# Designing a minibinder against GrpE

The target is protein GrpE from Acidobacteriota.

Target sequence: MNDTHVHPAAEAAPDDAAQAGDATELDVLRKERDEAADRLLRLQAEFDNYRKRQDRERRELGDHFASELLGEFLPVLDDVERALAAATASSEPVLASHRQGLELIHKQFLELLKRRQVVPIEAVGADFDPNVHQAVGQEVSATHREGEVIEDLRRGYRLGDRLLRPSMVKVATRG

Starting binder: SFFFDLDFSGSSDEKLVILIYGLAKLLMKNAGDEEKQKKFKEEAKEILKEHGLDSDENEKKIDSLYRLIIFLSSDQ

A model of the two together, with the target as the first chain:
Amino acid sequence: MNDTHVHPAAEAAPDDAAQAGDATELDVLRKERDEAADRLLRLQAEFDNYRKRQDRERRELGDHFASELLGEFLPVLDDVERALAAATASSEPVLASHRQGLELIHKQFLELLKRRQVVPIEAVGADFDPNVHQAVGQEVSATHREGEVIEDLRRGYRLGDRLLRPSMVKVATRG
Amino acid sequence: SFFFDLDFSGSSDEKLVILIYGLAKLLMKNAGDEEKQKKFKEEAKEILKEHGLDSDENEKKIDSLYRLIIFLSSDQ
Repeated sequence: MNDTHVHPAAEAAPDDAAQAGDATELDVLRKERDEAADRLLRLQAEFDNYRKRQDRERRELGDHFASELLGEFLPVLDDVERALAAATASSEPVLASHRQGLELIHKQFLELLKRRQVVPIEAVGADFDPNVHQAVGQEVSATHREGEVIEDLRRGYRLGDRLLRPSMVKVATRG
Repeated sequence: SFFFDLDFSGSSDEKLVILIYGLAKLLMKNAGDEEKQKKFKEEAKEILKEHGLDSDENEKKIDSLYRLIIFLSSDQ
């Protein structure tokens, strides 16, 4: 029955009890609504965090794939550059007969790389930097600084801040 | 043969570079026609084999050239 009377309540006022029960039911429903709304907000925040994480991981995979693809191409570019050097020196008749075509393709390759923000690493004259150079030899020199790069044996490249491959270099030593 | 105008009379290294040049030219000229570009790559690999140049390294070079040009063409 109802609270106010419990005692007198017996009576006493069933309408009072019913009205109090309705107010209590309204409070319970409001709490349940507020709790459901809070759960919805938390779920939305969790979903937004999940989406941001997935977008970041997708970008990182895309950057890694492009880096691998471009890195695997660099040996092809090296072959073309060696052939151009031989053709320009007129040391090989077959390459000399294709020299103009080789120059065109080489230029087109460099333009493709430049559009993808792939740039060569400057090596000769720089101080050796193990972050972008790989020393594969050294030479005693009285005229160069200790650790100066004196020869670029295989050109390195970077894609923005990502190293595709280091330059293979010869460095000076004072002995 | 899509490569009929190329001179393969030189050394092994010269043959490879001439083939690379020929394949790159065909792939760039035929951007957007992936079926034709795939046929060019397949014939380039057959030419490698015909000249005894079909090492894993050289096939990887042909594949890398093909994948790069396809990748860059699809971004345009």

All structures here are models, and every effect on binding is a computed estimate that has not been tested experimentally.

## 1. F71P and D75A

The starting binder is the first template. Its F71, in helix 3, rests against target F65 and L69, while D75, in the following loop, has no steady partner. Together the mutations are predicted to weaken binding greatly, leaving no reliable docked model. Proline removes the aromatic ring and cannot donate a helical backbone hydrogen bond, so it is the likelier cause, though D75A changes alongside it.

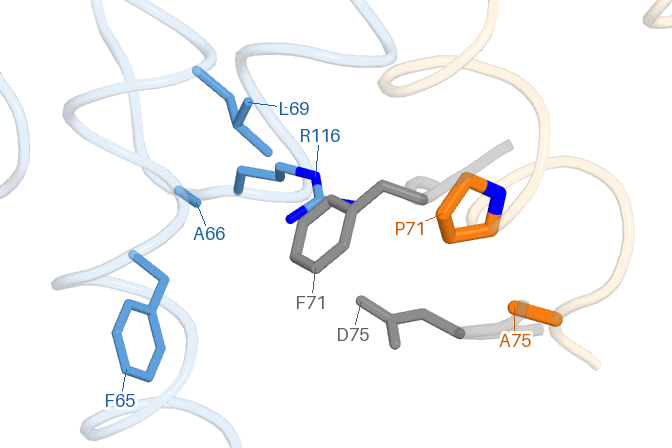
F71P and D75A near target F65, A66, L69 and R116, with old side chains in gray, new ones in orange and target residues in blue. These views use one predicted model apiece and draw its polar contacts as dashes; the discussion ignores those that don't recur across predictions.

## 2. I20K

I20, in binder helix 1, lies against target V76. Lysine here is expected to hurt badly. It forms a salt bridge with target D79, but binder Y21, K60 and K61 lose their packing against target H98, E72 and V76, respectively. The ion pair, even with new contacts from binder L72, apparently cannot repay the loss of hydrophobic fit.

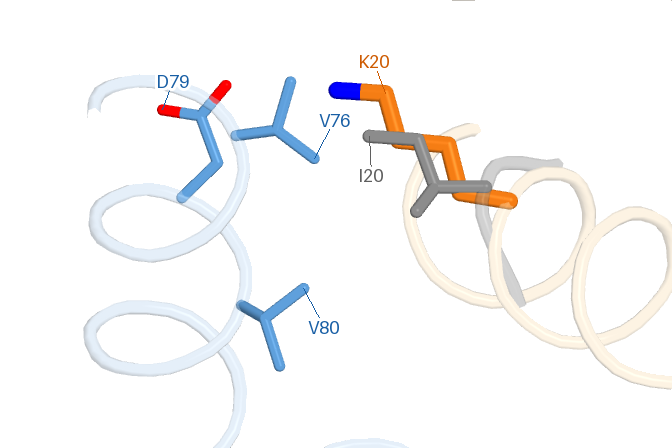
I20K with target V76, D79 and V80.

## 3. Y21N and M28L

Both positions are in binder helix 1, where Y21 covers target H98, G101 and I105, and M28 meets target Q108 and F109. The mutant comes out far behind in the prediction. N21 touches target L102 and I105, while L28 only grazes the target. Placing a polar amide against aliphatic side chains is probably costly, although this pair alone cannot separate the two effects.

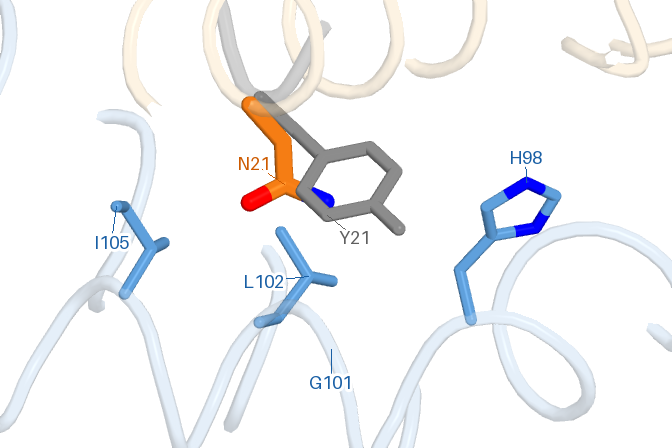
Y21N with target H98, G101, L102 and I105.

## 4. K60F and R67K

These helix 3 residues share target E72: binder K60 leans on it and R67 makes a salt bridge to it. The prediction is for much weaker binding, with no dependable placement of the binder. Lysine keeps the charge at 67, so the bulky, uncharged phenylalanine beside a glutamate may be the greater problem.

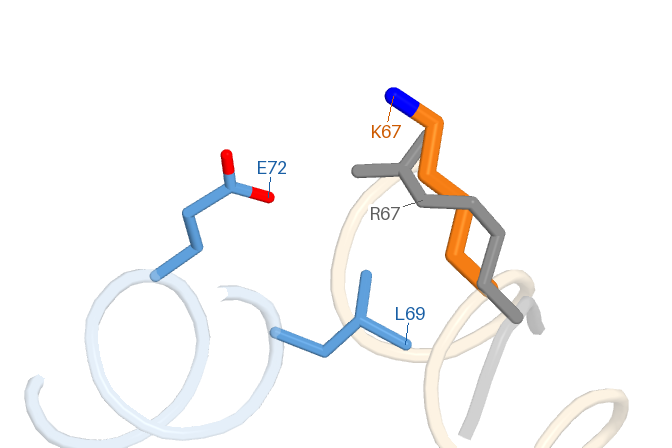
R67K with target L69 and E72.

## 5. D7Y and L68I

Binder D7, in a loop, touches target V94, and L68 in helix 3 sits against target L69, L70 and F73. This combination is expected to hurt severely, and its docking is uncertain. Isoleucine branches close to the backbone and may fit poorly between helices, while tyrosine adds bulk to the loop. Either could be responsible.

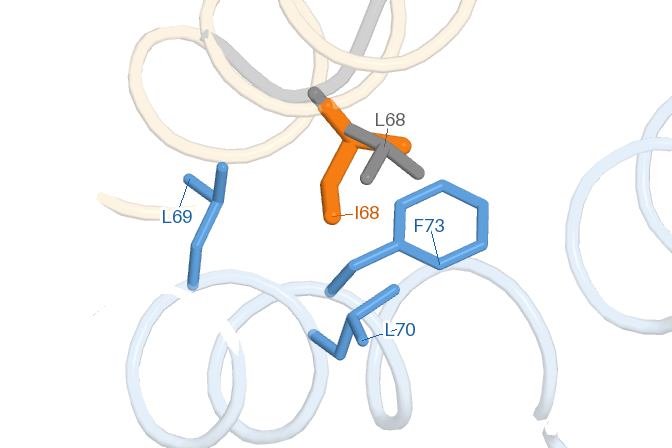
L68I, laid onto the earlier design's pose, with target L69, L70 and F73.

## 6. K61Y

K61 in binder helix 3 does two jobs, packing against target V76 and forming a salt bridge with target D79. Tyrosine is predicted to weaken binding sharply, and no convincing complex emerges. As a single mutation, this points directly at position 61. Lysine's flexible hydrocarbon stem and charged tip probably suit the neighboring valine and aspartate in a way that a rigid ring cannot.

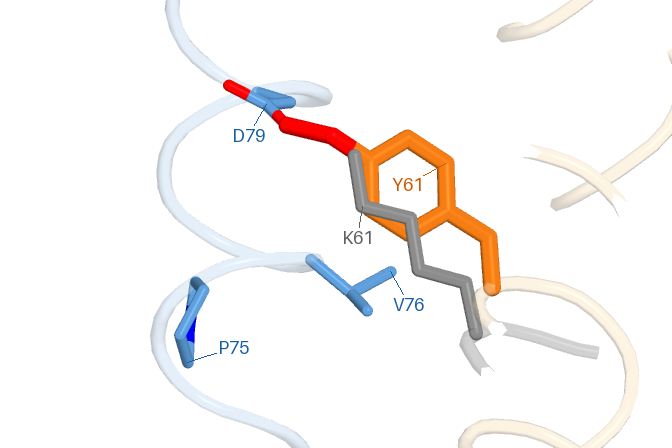
K61Y with target P75, V76 and D79.

## 7. V17K and F71I

V17 in binder helix 1 nestles against target D79 and A83, and binder F71 contacts target F65 and L69. The pair falls far behind the template in the prediction, without a trustworthy binding mode. Although an aspartate is nearby, lysine may be too long for the valine's space. Losing the ring at 71 could also contribute.

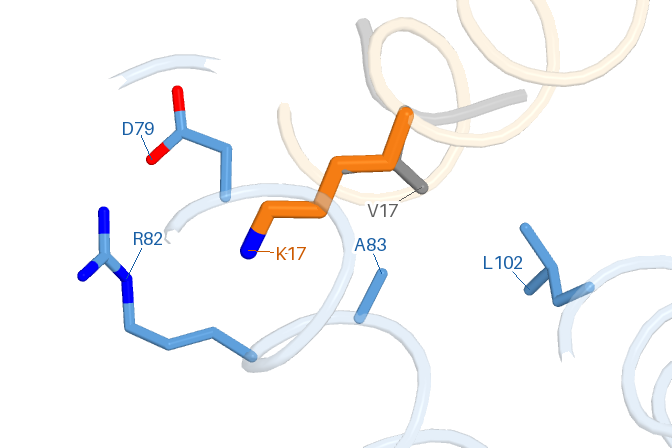
V17K with target D79, R82, A83 and L102.

## 8. A24Q and L72N

Binder A24, in helix 1, faces target I105 and F109, while L72, in helix 3, meets target L112 and R116. A large loss of binding is predicted, and the model cannot place the binder with confidence. Both mutations put amides against largely hydrophobic surfaces, where hydrogen bonds are hard to satisfy, and glutamine may also overfill the alanine's space.

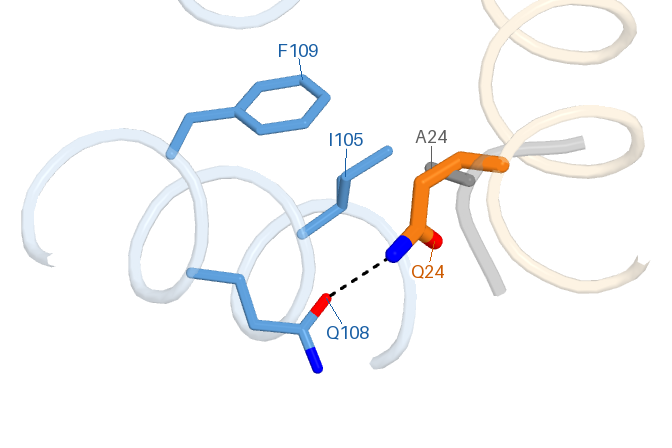
A24Q with target I105, Q108 and F109.

## 9. K36L

K36 belongs to binder helix 2 and has no lasting contact with the target. Leucine here is expected to help, and the mutant becomes the template. L36 makes no steady target contact either, so the interface does not explain the gain. An effect on the binder's own fold is possible.

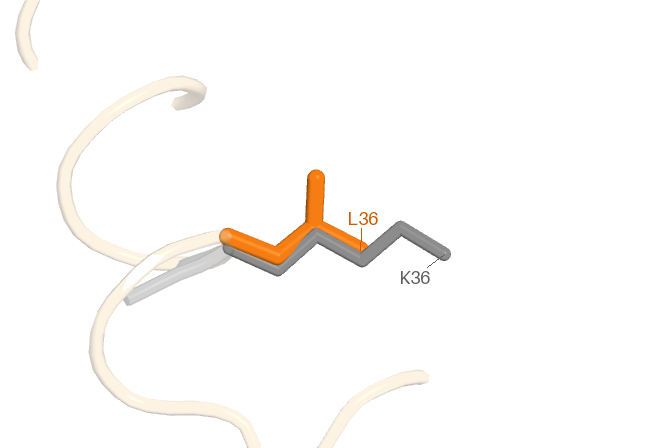
K36L, with no target residue close enough to be drawn.

## 10. D7N and V17L

In the new template, binder D7 touches target V94, and V17 fits against target D79, V80 and A83. Conservative as they look, these mutations are expected to hurt a great deal, and no reliable pose is found. Both larger residues tried at 17 accompany heavy losses, which suggests limited room. However, both replacements of D7 do too, so its charge may matter instead.

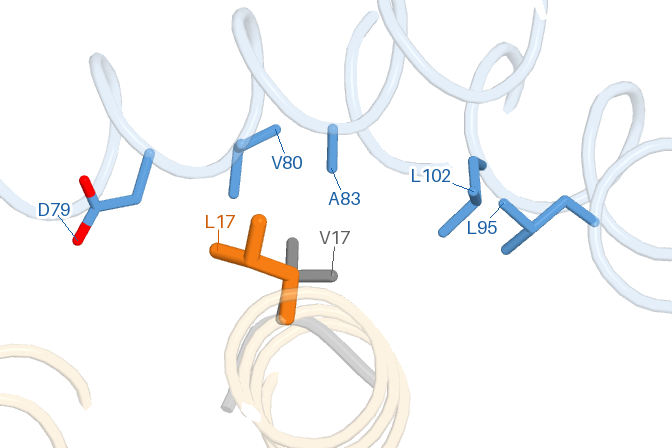
V17L with target D79, V80, A83, L95 and L102.

## 11. E14A and L68A

E14 in binder helix 1 packs against target E92 and L95, bringing two negative charges close together. Binder L68 contacts target L69, L70 and F73. The double mutant is predicted to strengthen binding and takes over as the template, with K36L retained.

A14 keeps the contact with target L95, and A68 keeps the one with target F73. Binder S11 now hydrogen bonds to target E92, and binder M28 extends to target I105 and L112. Relief of charge repulsion is a plausible reason, and a smaller residue at 68 may let the helices settle together. Neither mutation is tested alone, so the credit belongs to the pair.

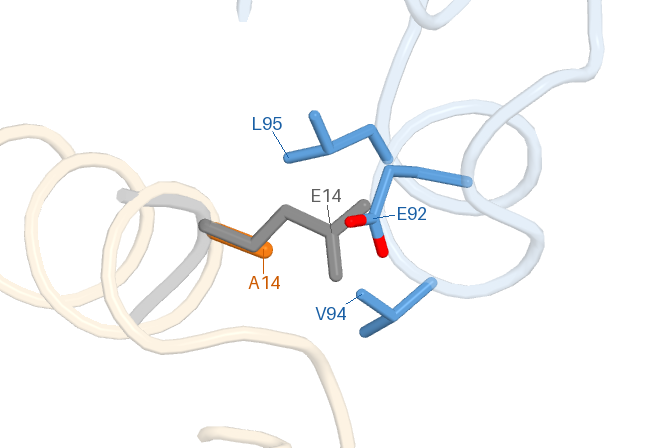
E14A with target E92, V94 and L95.

## 12. A14V

The binder's new A14 touches target L95. Valine leaves predicted binding about the same, so the template keeps alanine. V14 adds contacts with target E92 and V94, but hydrogen bonds from binder S11 and S64 disappear. The gains and losses may cancel, and either small, uncharged residue seems acceptable here.

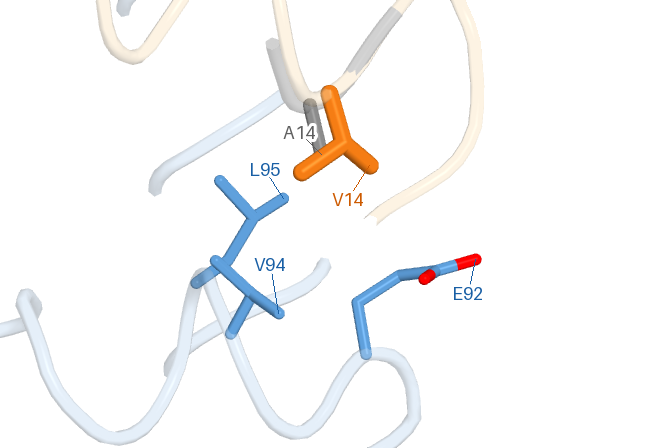
A14V with target E92, V94 and L95.

## 13. K60I and S64E

Binder K60 and S64, a turn apart in helix 3, both touch target E72, and S64 also hydrogen bonds to its backbone. This mutant comes out behind in the prediction. I60 has no steady contact, while E64 loses the hydrogen bond and sets its negative charge beside target E72. Repulsion is a likely cause, perhaps compounded by removing the lysine's positive charge.

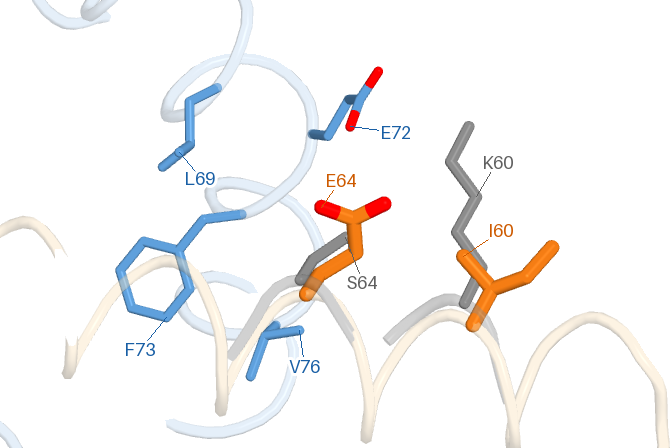
S64E and K60I with target L69, E72, F73 and V76.

## 14. Y21V and K60R

Binder Y21 now spans target H98, G101, L102 and I105, and K60 rests on target E72. The prediction is essentially level with the template, which stays in place. V21 retains only target I105, R60 has no regular partner, and binder D7 picks up target H98. The ring thus seems dispensable in this setting. Compared with the asparagine in mutant 3, valine may succeed by staying hydrophobic, though the accompanying mutations and templates differ.

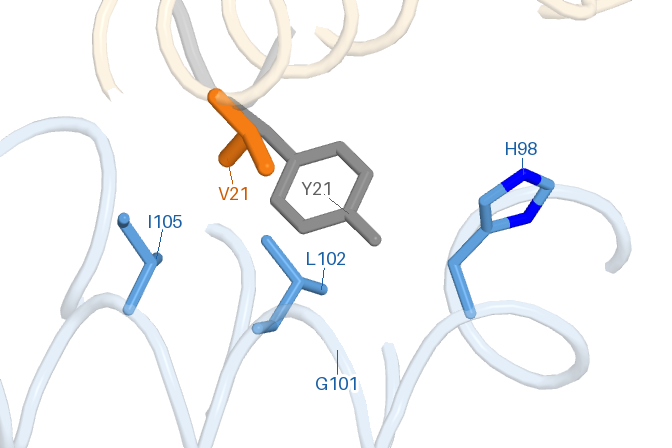
Y21V with target H98, G101, L102 and I105.

## 15. D7I and F71K

Binder D7 still touches target V94. Binder F71 lies among target A66, L69, L70 and R116, and its backbone hydrogen bonds to R116. Replacing both is predicted to weaken binding drastically, leaving the docking unresolved. Lysine would bring a positive charge into a hydrophobic patch bordered by arginine. Every replacement of F71 fares badly, but so does every replacement of D7, and neither is changed alone.

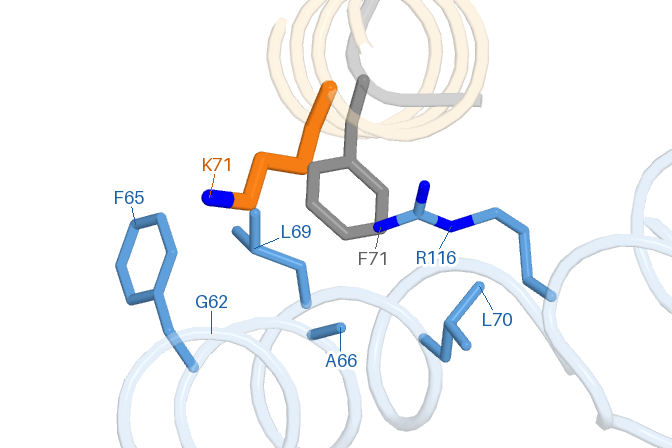
F71K with target G62, F65, A66, L69, L70 and R116.

## 16. R67N and I69L

In binder helix 3, R67 touches target L69 and forms a salt bridge with target E72, while I69 meets target F109. The mutations are expected to make little difference and are not carried forward. Both new residues keep their packing partners, but the salt bridge goes, and binder M28 loses target I105, F109 and L112. That salt bridge appears optional here, which fits with suspecting K60F in mutant 4.

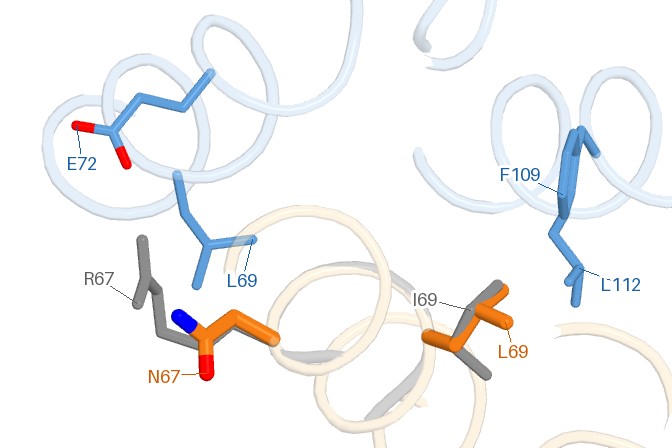
R67N and I69L with target L69, E72, F109 and L112.

## 17. D75H

D75, in the binder's terminal loop, only brushes target R116. With histidine, predicted binding hardly moves, and the template is unchanged. H75 has no steady partner, and the backbone hydrogen bond from binder F71 to target R116 is lost. This peripheral position probably contributes little, which also supports proline as the main problem in mutant 1.

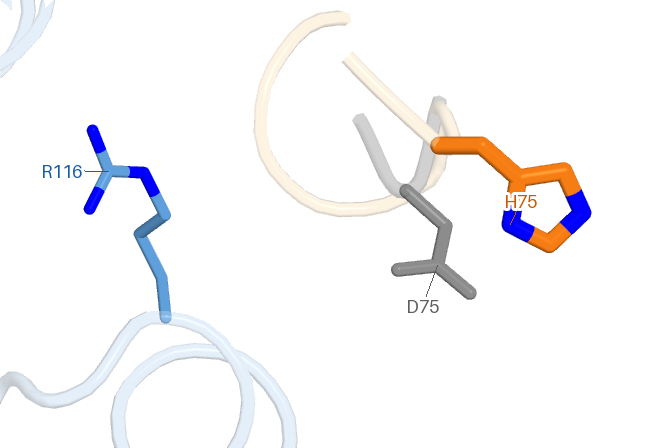
D75H with target R116.

## 18. M28L and Q76E

Binder M28 stretches across target I105, Q108, F109 and L112, and the terminal Q76 rests on target R116. The pair comes out roughly even in the prediction and is not kept. L28 touches only target Q108, and E76 scarcely reaches R116 despite their opposite charges. Methionine's broad coverage seems dispensable here, making Y21N the likelier source of trouble in mutant 3.

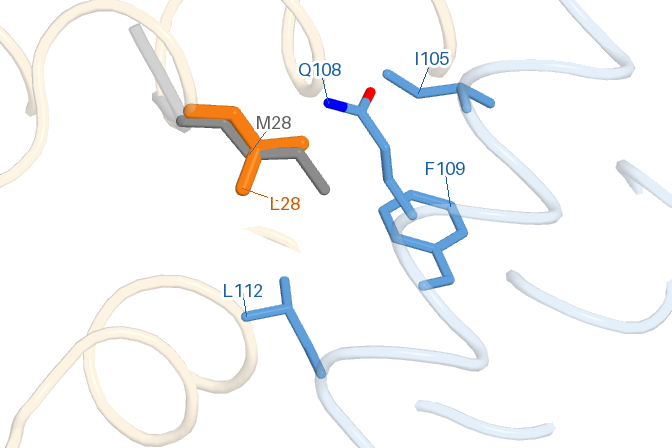
M28L with target I105, Q108, F109 and L112.

## What GrpE wants from a binder

The best design is mutant 11, carrying E14A, K36L and L68A. It comes out far ahead of the starting binder in the prediction, with a confidently modeled interface.

Final binder: SFFFDLDFSGSSDAKLVILIYGLAKLLMKNAGDEELQKKFKEEAKEILKEHGLDSDENEKKIDSLYRAIIFLSSDQ

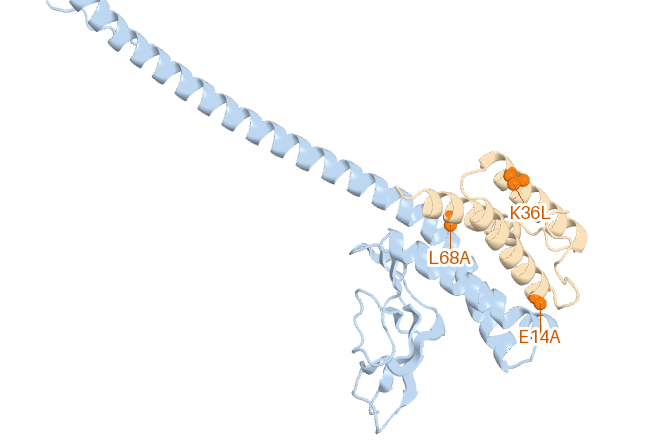
The whole final complex, with the target in pale blue, the binder in pale orange and side chains that differ from the start as orange spheres.

The predictions favor a closely fitted, mostly hydrophobic face on binder helices 1 and 3. In helix 1, that means a compact V17 against target A83, a nonpolar I20 against target V76, a small A24 against target I105 and F109, and tyrosine or valine at 21. In helix 3, it means L65 and A68 against target F73, an aromatic F71 by target L69 and L70, and L72 by target L112 and L113. Most of these preferences rest on paired mutations or modeled contacts, with only I20 tested alone.

Around that face, the models favor K61 for its salt bridge to target D79, a small S64 beside target E72, and alanine or valine at binder position 14 near target E92. Binder D7 is safest retained, and L36 is favored for reasons the contacts do not reveal. Binder positions 28, 67, 69, 75 and 76 appear more forgiving.

The predictions argue against acidic side chains facing target E72 or E92, charges or amides in the hydrophobic contacts, extra bulk at binder positions 17, 24 and 61, and proline in helix 3. A new salt bridge or broader contact does not by itself improve predicted binding.